Redesigning a minibinder against a bacterial HAD hydrolase

A lone tryptophan marks this site on a bacterial HAD hydrolase of family IA, where it sits among helices rich in phenylalanine and leucine, bordered by loops that carry charged and polar side chains. The binder is a 94-residue miniprotein. Nothing here is measured at the bench: the structures and the effects on binding are all computational predictions.

Target sequence: MSYRLAIFDFDGTLADSWPFFLSVFNDIADQHGFRRVDAEQAERLRHYGPRDVMRHVGMPAWKLPFASRSFIDRMRAVTGAGRIPLFDGIGPILRELDRAGVRLAVVSSNAEENVRAVLGPELAALMRQYECGMSIFGKAARIRKVVRLASTPPSQALYVGDQTTDADAARRAGIGFGAVSWGYAPIETLRRVAPEREFGAPADLLSLARR

Starting binder: SMLLKLLKLLARALDIFNDDDDDDDDDDDDDDAFDELFEEFAAIVASKDSDSDDDDDDDDDDDEVKPLFFLLAPIFKFLEFLDNLFRHRRHRRR

Computed backbone of the complex, before any changes:
Amino acid sequence: MSYRLAIFDFDGTLADSWPFFLSVFNDIADQHGFRRVDAEQAERLRHYGPRDVMRHVGMPAWKLPFASRSFIDRMRAVTGAGRIPLFDGIGPILRELDRAGVRLAVVSSNAEENVRAVLGPELAALMRQYECGMSIFGKAARIRKVVRLASTPPSQALYVGDQTTDADAARRAGIGFGAVSWGYAPIETLRRVAPEREFGAPADLLSLARR
Amino acid sequence: SMLLKLLKLLARALDIFNDDDDDDDDDDDDDDAFDELFEEFAAIVASKDSDSDDDDDDDDDDDEVKPLFFLLAPIFKFLEFLDNLFRHRRHRRR
Repeated sequence: MSYRLAIFDFDGTLADSWPFFLSVFNDIADQHGFRRVDAEQAERLRHYGPRDVMRHVGMPAWKLPFASRSFIDRMRAVTGAGRIPLFDGIGPILRELDRAGVRLAVVSSNAEENVRAVLGPELAALMRQYECGMSIFGKAARIRKVVRLASTPPSQALYVGDQTTDADAARRAGIGFGAVSWGYAPIETLRRVAPEREFGAPADLLSLARR
Repeated sequence: SMLLKLLKLLARALDIFNDDDDDDDDDDDDDDAFDELFEEFAAIVASKDSDSDDDDDDDDDDDEVKPLFFLLAPIFKFLEFLDNLFRHRRHRRR
């Protein structure tokens, strides 16, 4: 079975963004006097939501407007180029999927400018459609738009992501979900939503072109 | 109205972040409430931007809504960032 359209989430799926995002968080912590989090402490913060994170680092709620502005400024000032790597092998894999006739698209909350910068001009040109940025549409609606504009039967489209929210969006959009094991959510968690495809390593994405 | 919806959403967000430790509710319930809050905010944002024919009668003065929206959107984007930054990884290869 092959797919005519592969729609990718970006952060945690194509891009290994977490080390950069942690560095941005710690820069904000330094700027505002909150506690930093190193990689070892990040492991202890597993299962924490934003409320518990804020409590752990000593961020009072009244500082949220200031921290959020710092976040926006730092994300804008630091383009993703060179600071956020793609996962190993993603570049050649995207090129091969394109050669095999699989249409490629991105649906991401990250800004399109950042996505393009991290991909670089050659890989960015492979993506036929971008539905990116702070969403005024829900993710499911953006996925449906991509499928509609590609004129692809939903049964031949796959949304590839790394979180259960990606799976929910694909389900609401009426297409299959492809779970990647190398992203943020544990693969065991993703298995609970019965993904149509499961990818154990980036190279397994080549199976999207297999018949 | 959109202004009232945004104010209620801000109040709910602040309540989620307030220290209500006396309630020993399951942490999973808090995560679900947070996800619902973000989804509701996204729906409010989508209705404002995708509706080019915005002619309903709840003319909640654009002058009042625009400043609050610009304040709240960065906050919810940052909260989404925090939510995703330390998302659970229950099983790594052992």

At the outset, the binder's third helix lays F78, F81, L82, L85 and F86 against the target's hydrophobic surface. Its second helix reaches target R51 and I136, and its C-terminal tail runs past target H47 and Y184. Each mutant is built on, and compared with, the best design so far, the incumbent.

1. The first mutant is R89→D, in the binder's tail, where the arginine rests against target Y184. Evaluated for binding, the change is predicted to help. The aspartate forms a salt bridge with target R46, and their backbones share a hydrogen bond. The binder also shifts, bringing its second helix into further contact with target M134 and I136. An acid probably suits this arginine-bearing edge better than another positive charge, although the shift may contribute. The change is kept.

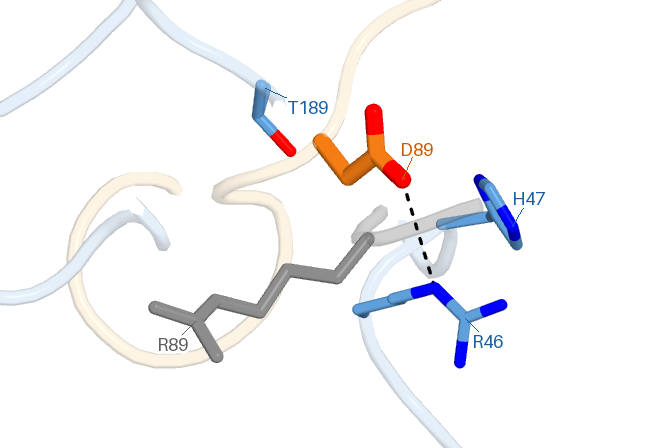
R89→D near target R46, H47 and T189, with the old side chain in gray, the new one in orange and target residues in blue. Throughout, dashed lines are the polar contacts of just the one model drawn; the text counts only contacts that most of the models share.

2. D19→P alters the loop after the binder's first helix, where the aspartate has no lasting target contact, and P74→A replaces a third-helix proline that only grazes target S68 and I72. This variant is predicted to engage the target more strongly than the incumbent does. The new proline nestles against target M54, R55, P60 and A61, with a backbone hydrogen bond to R55, while the alanine settles onto S68 and I72. Plausibly one proline stiffens a loop against a largely nonpolar patch and losing the other relieves a helix, but their shares cannot be separated. Both carry forward.

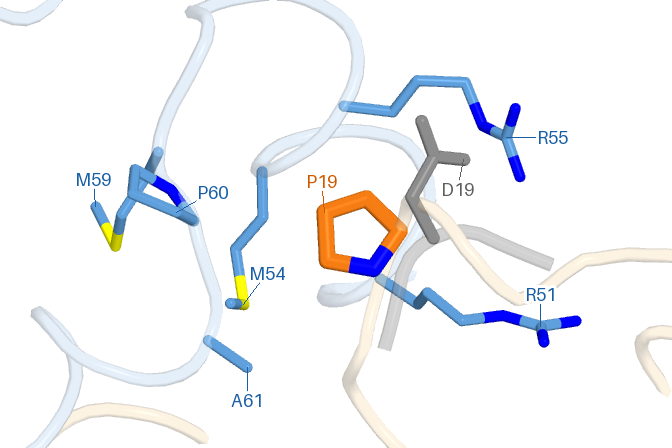
D19→P with target R51, M54, R55, M59, P60 and A61.

3. I75→A, F86→L and H91→Q come together. Binder I75 lies against target L64 and P65, F86 fills a pocket of target L22, V37, A42, L45 and V53, and H91 brushes target T164. In this binder, the combination sharply reduces predicted binding. No reliable arrangement of the complex emerges, so there are no new contacts to read. Shrinking two hydrophobic interface residues at once is the likely trouble, though no single change can be blamed. The incumbent stays.

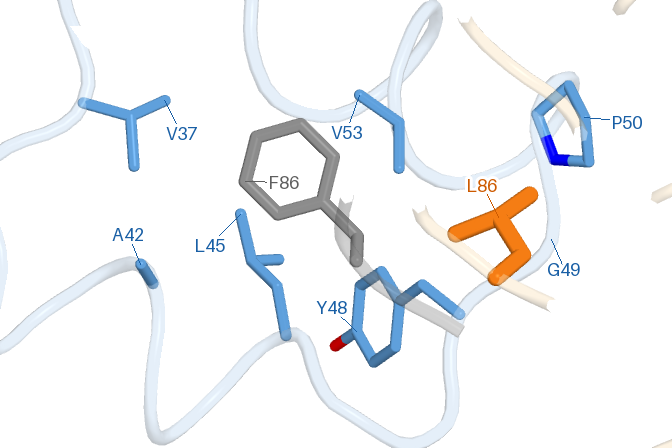
F86→L superposed on the earlier complex, with target V37, A42, L45, P50 and V53.

4. D21→N, in the binder's first loop, and F38→R, in its second helix, replace residues with no steady hold on the target. The thing to know about this pair is that it strengthens the modelled interaction. The asparagine only skims target R51 and R55, and the arginine target I136 and G138, which hardly explains the gain. The effect may be indirect: binder F41 and V45 pick up target I136 and F137, and binder K77 gains a hydrogen bond to the backbone of target M134. Both changes are kept.

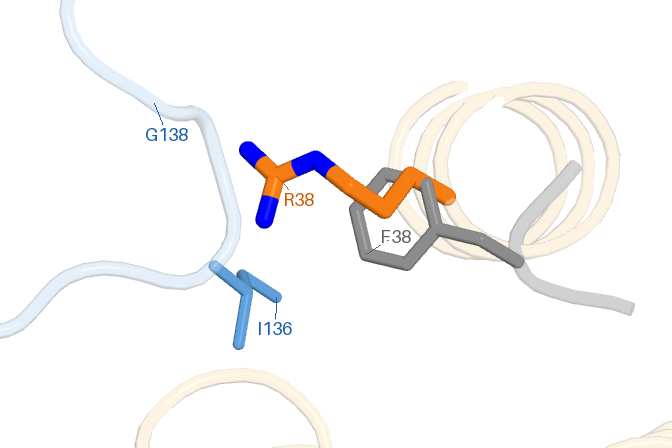
F38→R beside target I136 and G138.

5. Next are P19→K, L79→M and D83→H. The loop proline sits on target M54, R55 and A61, while in the third helix L79 touches target L64 and D83 touches target P50. On assessment, this binder is predicted to underperform the incumbent. The methionine reaches further, adding target P50 and M54, and the histidine makes only glancing contacts. The lysine makes a backbone hydrogen bond to target R51 but gives up the proline's packing, and the neighbouring binder N18 leaves target A61. That loss, with a positive charge placed near target arginines, may account for the decline. None is retained.

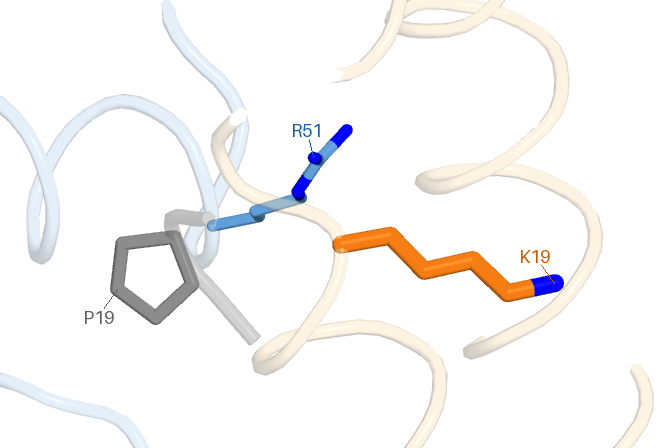
P19→K beside target R51.

6. I16→L exchanges a first-helix residue that just brushes target R51. By prediction, it neither helps nor hurts binding. The leucine is equally peripheral, as one might expect when swapping isomers at the rim. Binder K77 loses its hydrogen bond to target M134 without evident cost. The incumbent stands.

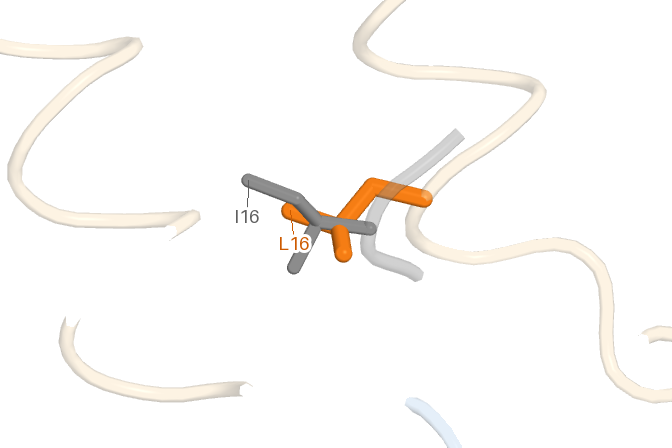
I16→L, with no target residue near enough to draw.

7. This mutant combines I16→Q, F86→Q and H88→W. Binder I16 grazes target R51, and F86 occupies its hydrophobic pocket, which now includes target F25. H88, in the tail, lies along target R46, Y184 and A185 and pairs its backbone with that of R46. The variant is predicted to engage the target far less strongly than the incumbent does. The pose moves: Q86 abandons the pocket for target R46, W88 trades the histidine's contacts for target P19, and Q16 stays marginal. A polar amide is a poor match for that greasy pocket and is the leading suspect, though the bulky tryptophan may add to the damage. All are dropped.

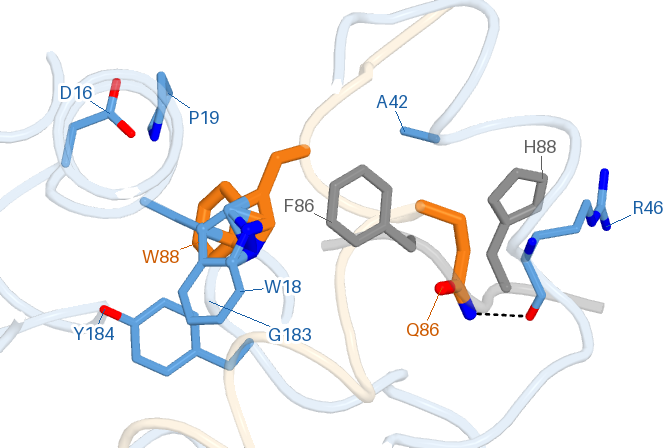
F86→Q and H88→W with target W18, P19, A42, R46 and Y184.

8. A74→N and L82→H both fall in the binder's third helix, where the alanine contacts target S68 and I72 and the leucine contacts target F25 and P50. Together they greatly reduce predicted binding, and the complex has no dependable placement. Each puts a polar group on the helix's packing face, so the cost of burying them without hydrogen-bond partners is a reasonable guess. The incumbent is unchanged.

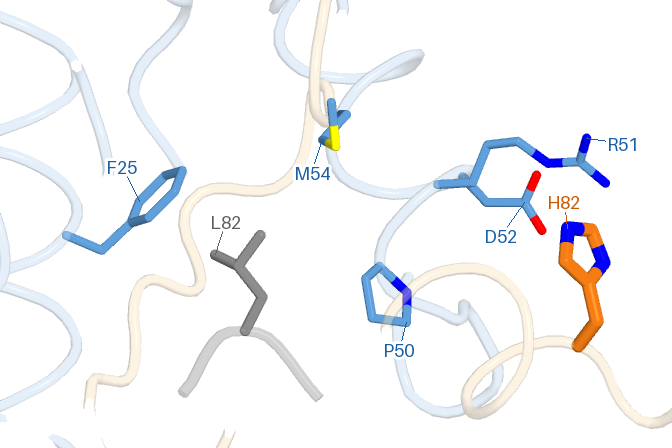
L82→H superposed on the earlier complex, with target F25, P50, R51, D52 and M54.

9. L71→M, A74→V and D89→Y are tried together. Binder L71 touches target P65 and A74 touches target S68 and I72, while D89 in the current model lies against target H47 and pairs with target R192. The thing to know is that this set weakens the predicted interaction. The methionine and valine keep their predecessors' partners, but the tyrosine moves to target W18, E43 and R46, forfeiting the salt bridge. Losing the acid fits the first mutant's lesson, although valine, a poorer helix former than alanine, could also matter. These are discarded.

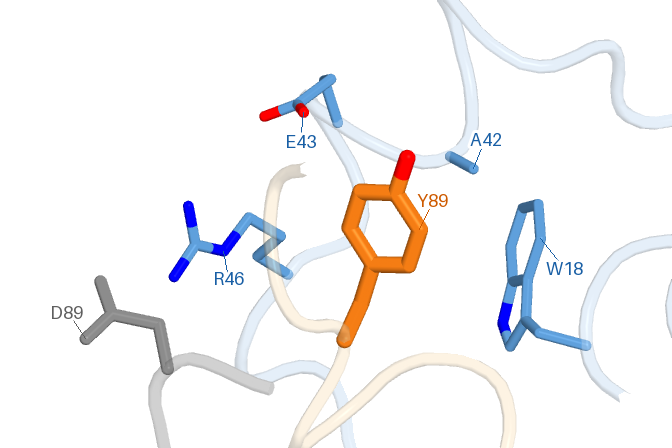
D89→Y with target W18, A42, E43 and R46.

10. L71→V, F81→M and F86→Y all lie in the third helix. Binder L71 meets target P65, F81 sits among target F21, F25 and F71, and F86 fills its pocket. Assessed as a whole, this binder falls far below the incumbent in predicted binding. The pose shifts, the valine almost loses target P65, and the methionine exchanges target F25 for Y184. The tyrosine keeps the outer part of the pocket but loses target L22 and F25. Its hydroxyl may prevent full seating, while removing the ring at 81 probably loosens the aromatic cluster. The incumbent remains.

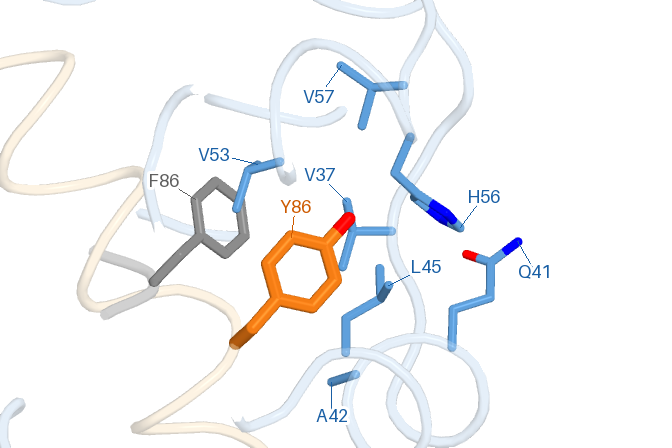
F86→Y with target V37, A42, L45 and V53.

11. A11→G affects a first-helix residue with no persistent target contact. Evaluated alone, it leaves predicted binding about where it was. The glycine makes no steady contact either. Binder N84 loses its hydrogen bond to target Q163 and binder D89 its salt bridge to target R192, suggesting that neither particular link is essential. The change is not adopted.

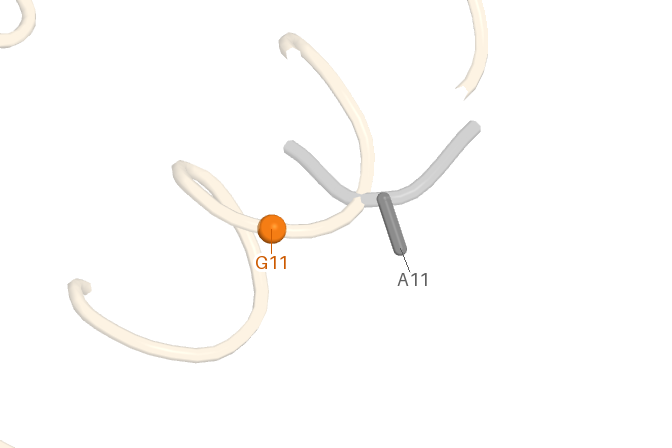
A11→G, with no target residue close enough to show.

12. F69→W changes a third-helix residue with no regular target partner, and H88→R replaces the histidine lying along target R46, Y184 and A185. This variant is predicted to engage the target about as strongly as the incumbent does. The tryptophan finds no partner. The arginine preserves the backbone bond to R46, contacts target W18 and Y184, and forms a salt bridge with target E43. An exposed ion pair may gain little over hydration, and keeping the backbone in place may matter more. Neither change is kept.

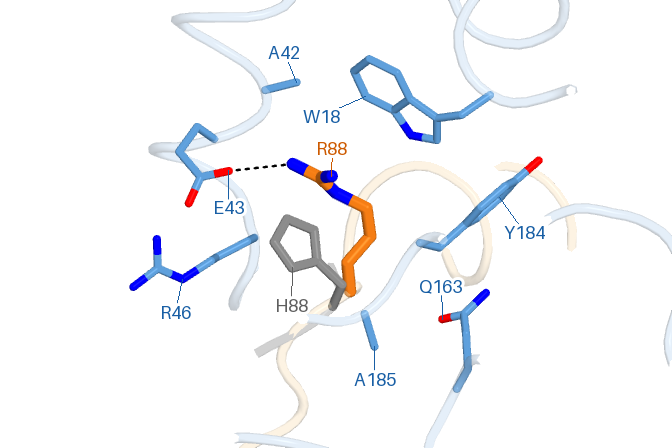
H88→R with target W18, E43, R46, Y184 and A185.

13. D29→Q, I75→V and K77→N span the binder's second and third helices. D29 has no stable contact, I75 touches target L64 and P65, and K77 lies across target I72, M134 and S135, hydrogen bonding to the M134 backbone. In this binder, the set boosts predicted binding. The glutamine still has no partner, the valine keeps only L64, and the asparagine only M134, so local contacts do not explain the improvement. Further along, binder H88 gains target W18, and binder D89 gains a salt bridge to target R46 and a backbone hydrogen bond to target H47. A better-seated tail may be responsible. This becomes the incumbent.

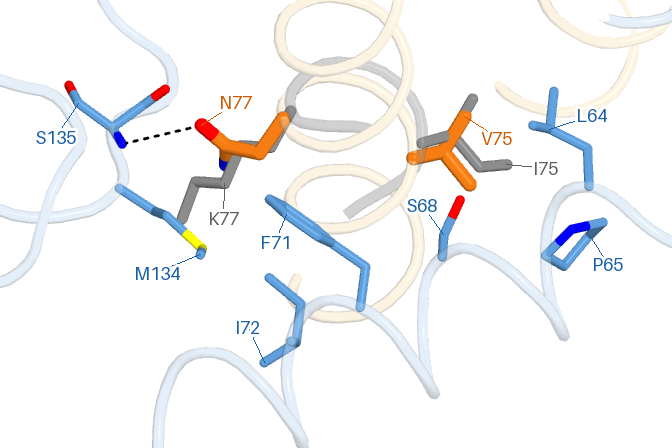
K77→N and I75→V with target L64, P65, I72, M134 and S135.

14. R93→H is near the tip of the binder's tail, where the arginine has no settled contact. The thing to know is that it leaves the modelled interaction essentially alone. The histidine is likewise unengaged, so this position probably lies beyond the working interface. The arginine stays.

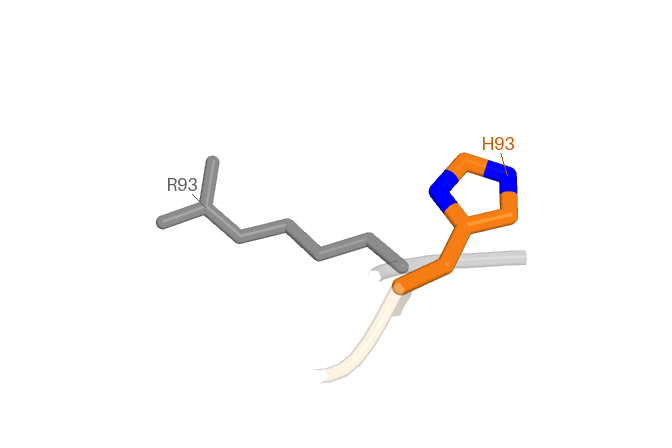
R93→H, with no target residue within drawing range.

15. N84→K replaces a third-helix residue that makes a backbone hydrogen bond to target Q163. On assessment, the binder is predicted to perform like the incumbent. The lysine keeps that bond, adds a salt bridge to target D9 and hydrogen bonds to the backbone of target D11, but it also approaches target K139. Repulsion and the cost of shedding water may cancel the gains. It is not carried forward.

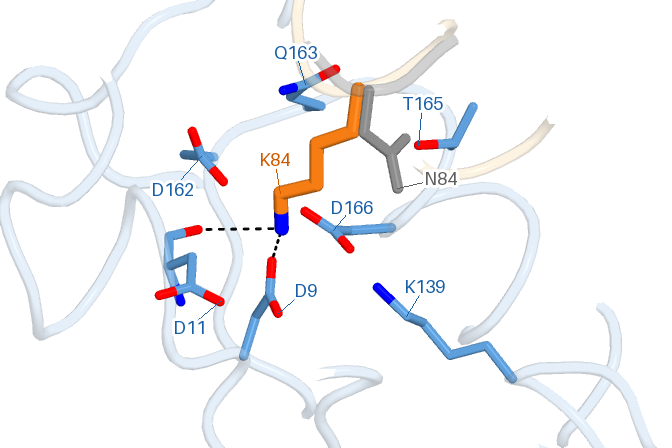
N84→K with target D9, D11, K139 and Q163.

The best design overall is mutant 13, carrying D19→P, D21→N, D29→Q, F38→R, P74→A, I75→V, K77→N and R89→D. It is predicted to bind far better than the start, with a confidently modelled interface.

Final binder: SMLLKLLKLLARALDIFNPDNDDDDDDDQDDDAFDELREEFAAIVASKDSDSDDDDDDDDDDDEVKPLFFLLAAVFNFLEFLDNLFRHDRHRRR

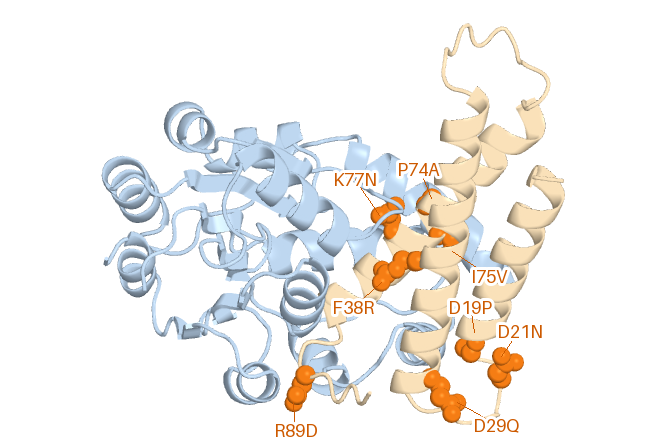
The final complex, with the target in pale blue, the binder in pale orange and side chains that differ from the start as orange spheres.

For this target, the predictions favor a hydrophobic third helix: binder F78 against target M59, L64 and F71, binder F81 and L85 against target F21 and F25, L85 also on target W18, and binder L82 against target F25 and P50. Above all they favor phenylalanine at binder 86, since every mutant replacing it fares far worse, though always alongside other changes. Around that core they favor a small alanine at binder 74, a branched hydrophobe at 75 and proline at 19 against target M54, R55 and A61. The best-isolated preference is aspartate at binder 89, facing target R46, with binder 88 holding the backbone alongside. They argue against polar substitutions on the packing face and against shrinking its hydrophobic residues together, and they offer little reward for extra salt bridges from binder 84 or 88.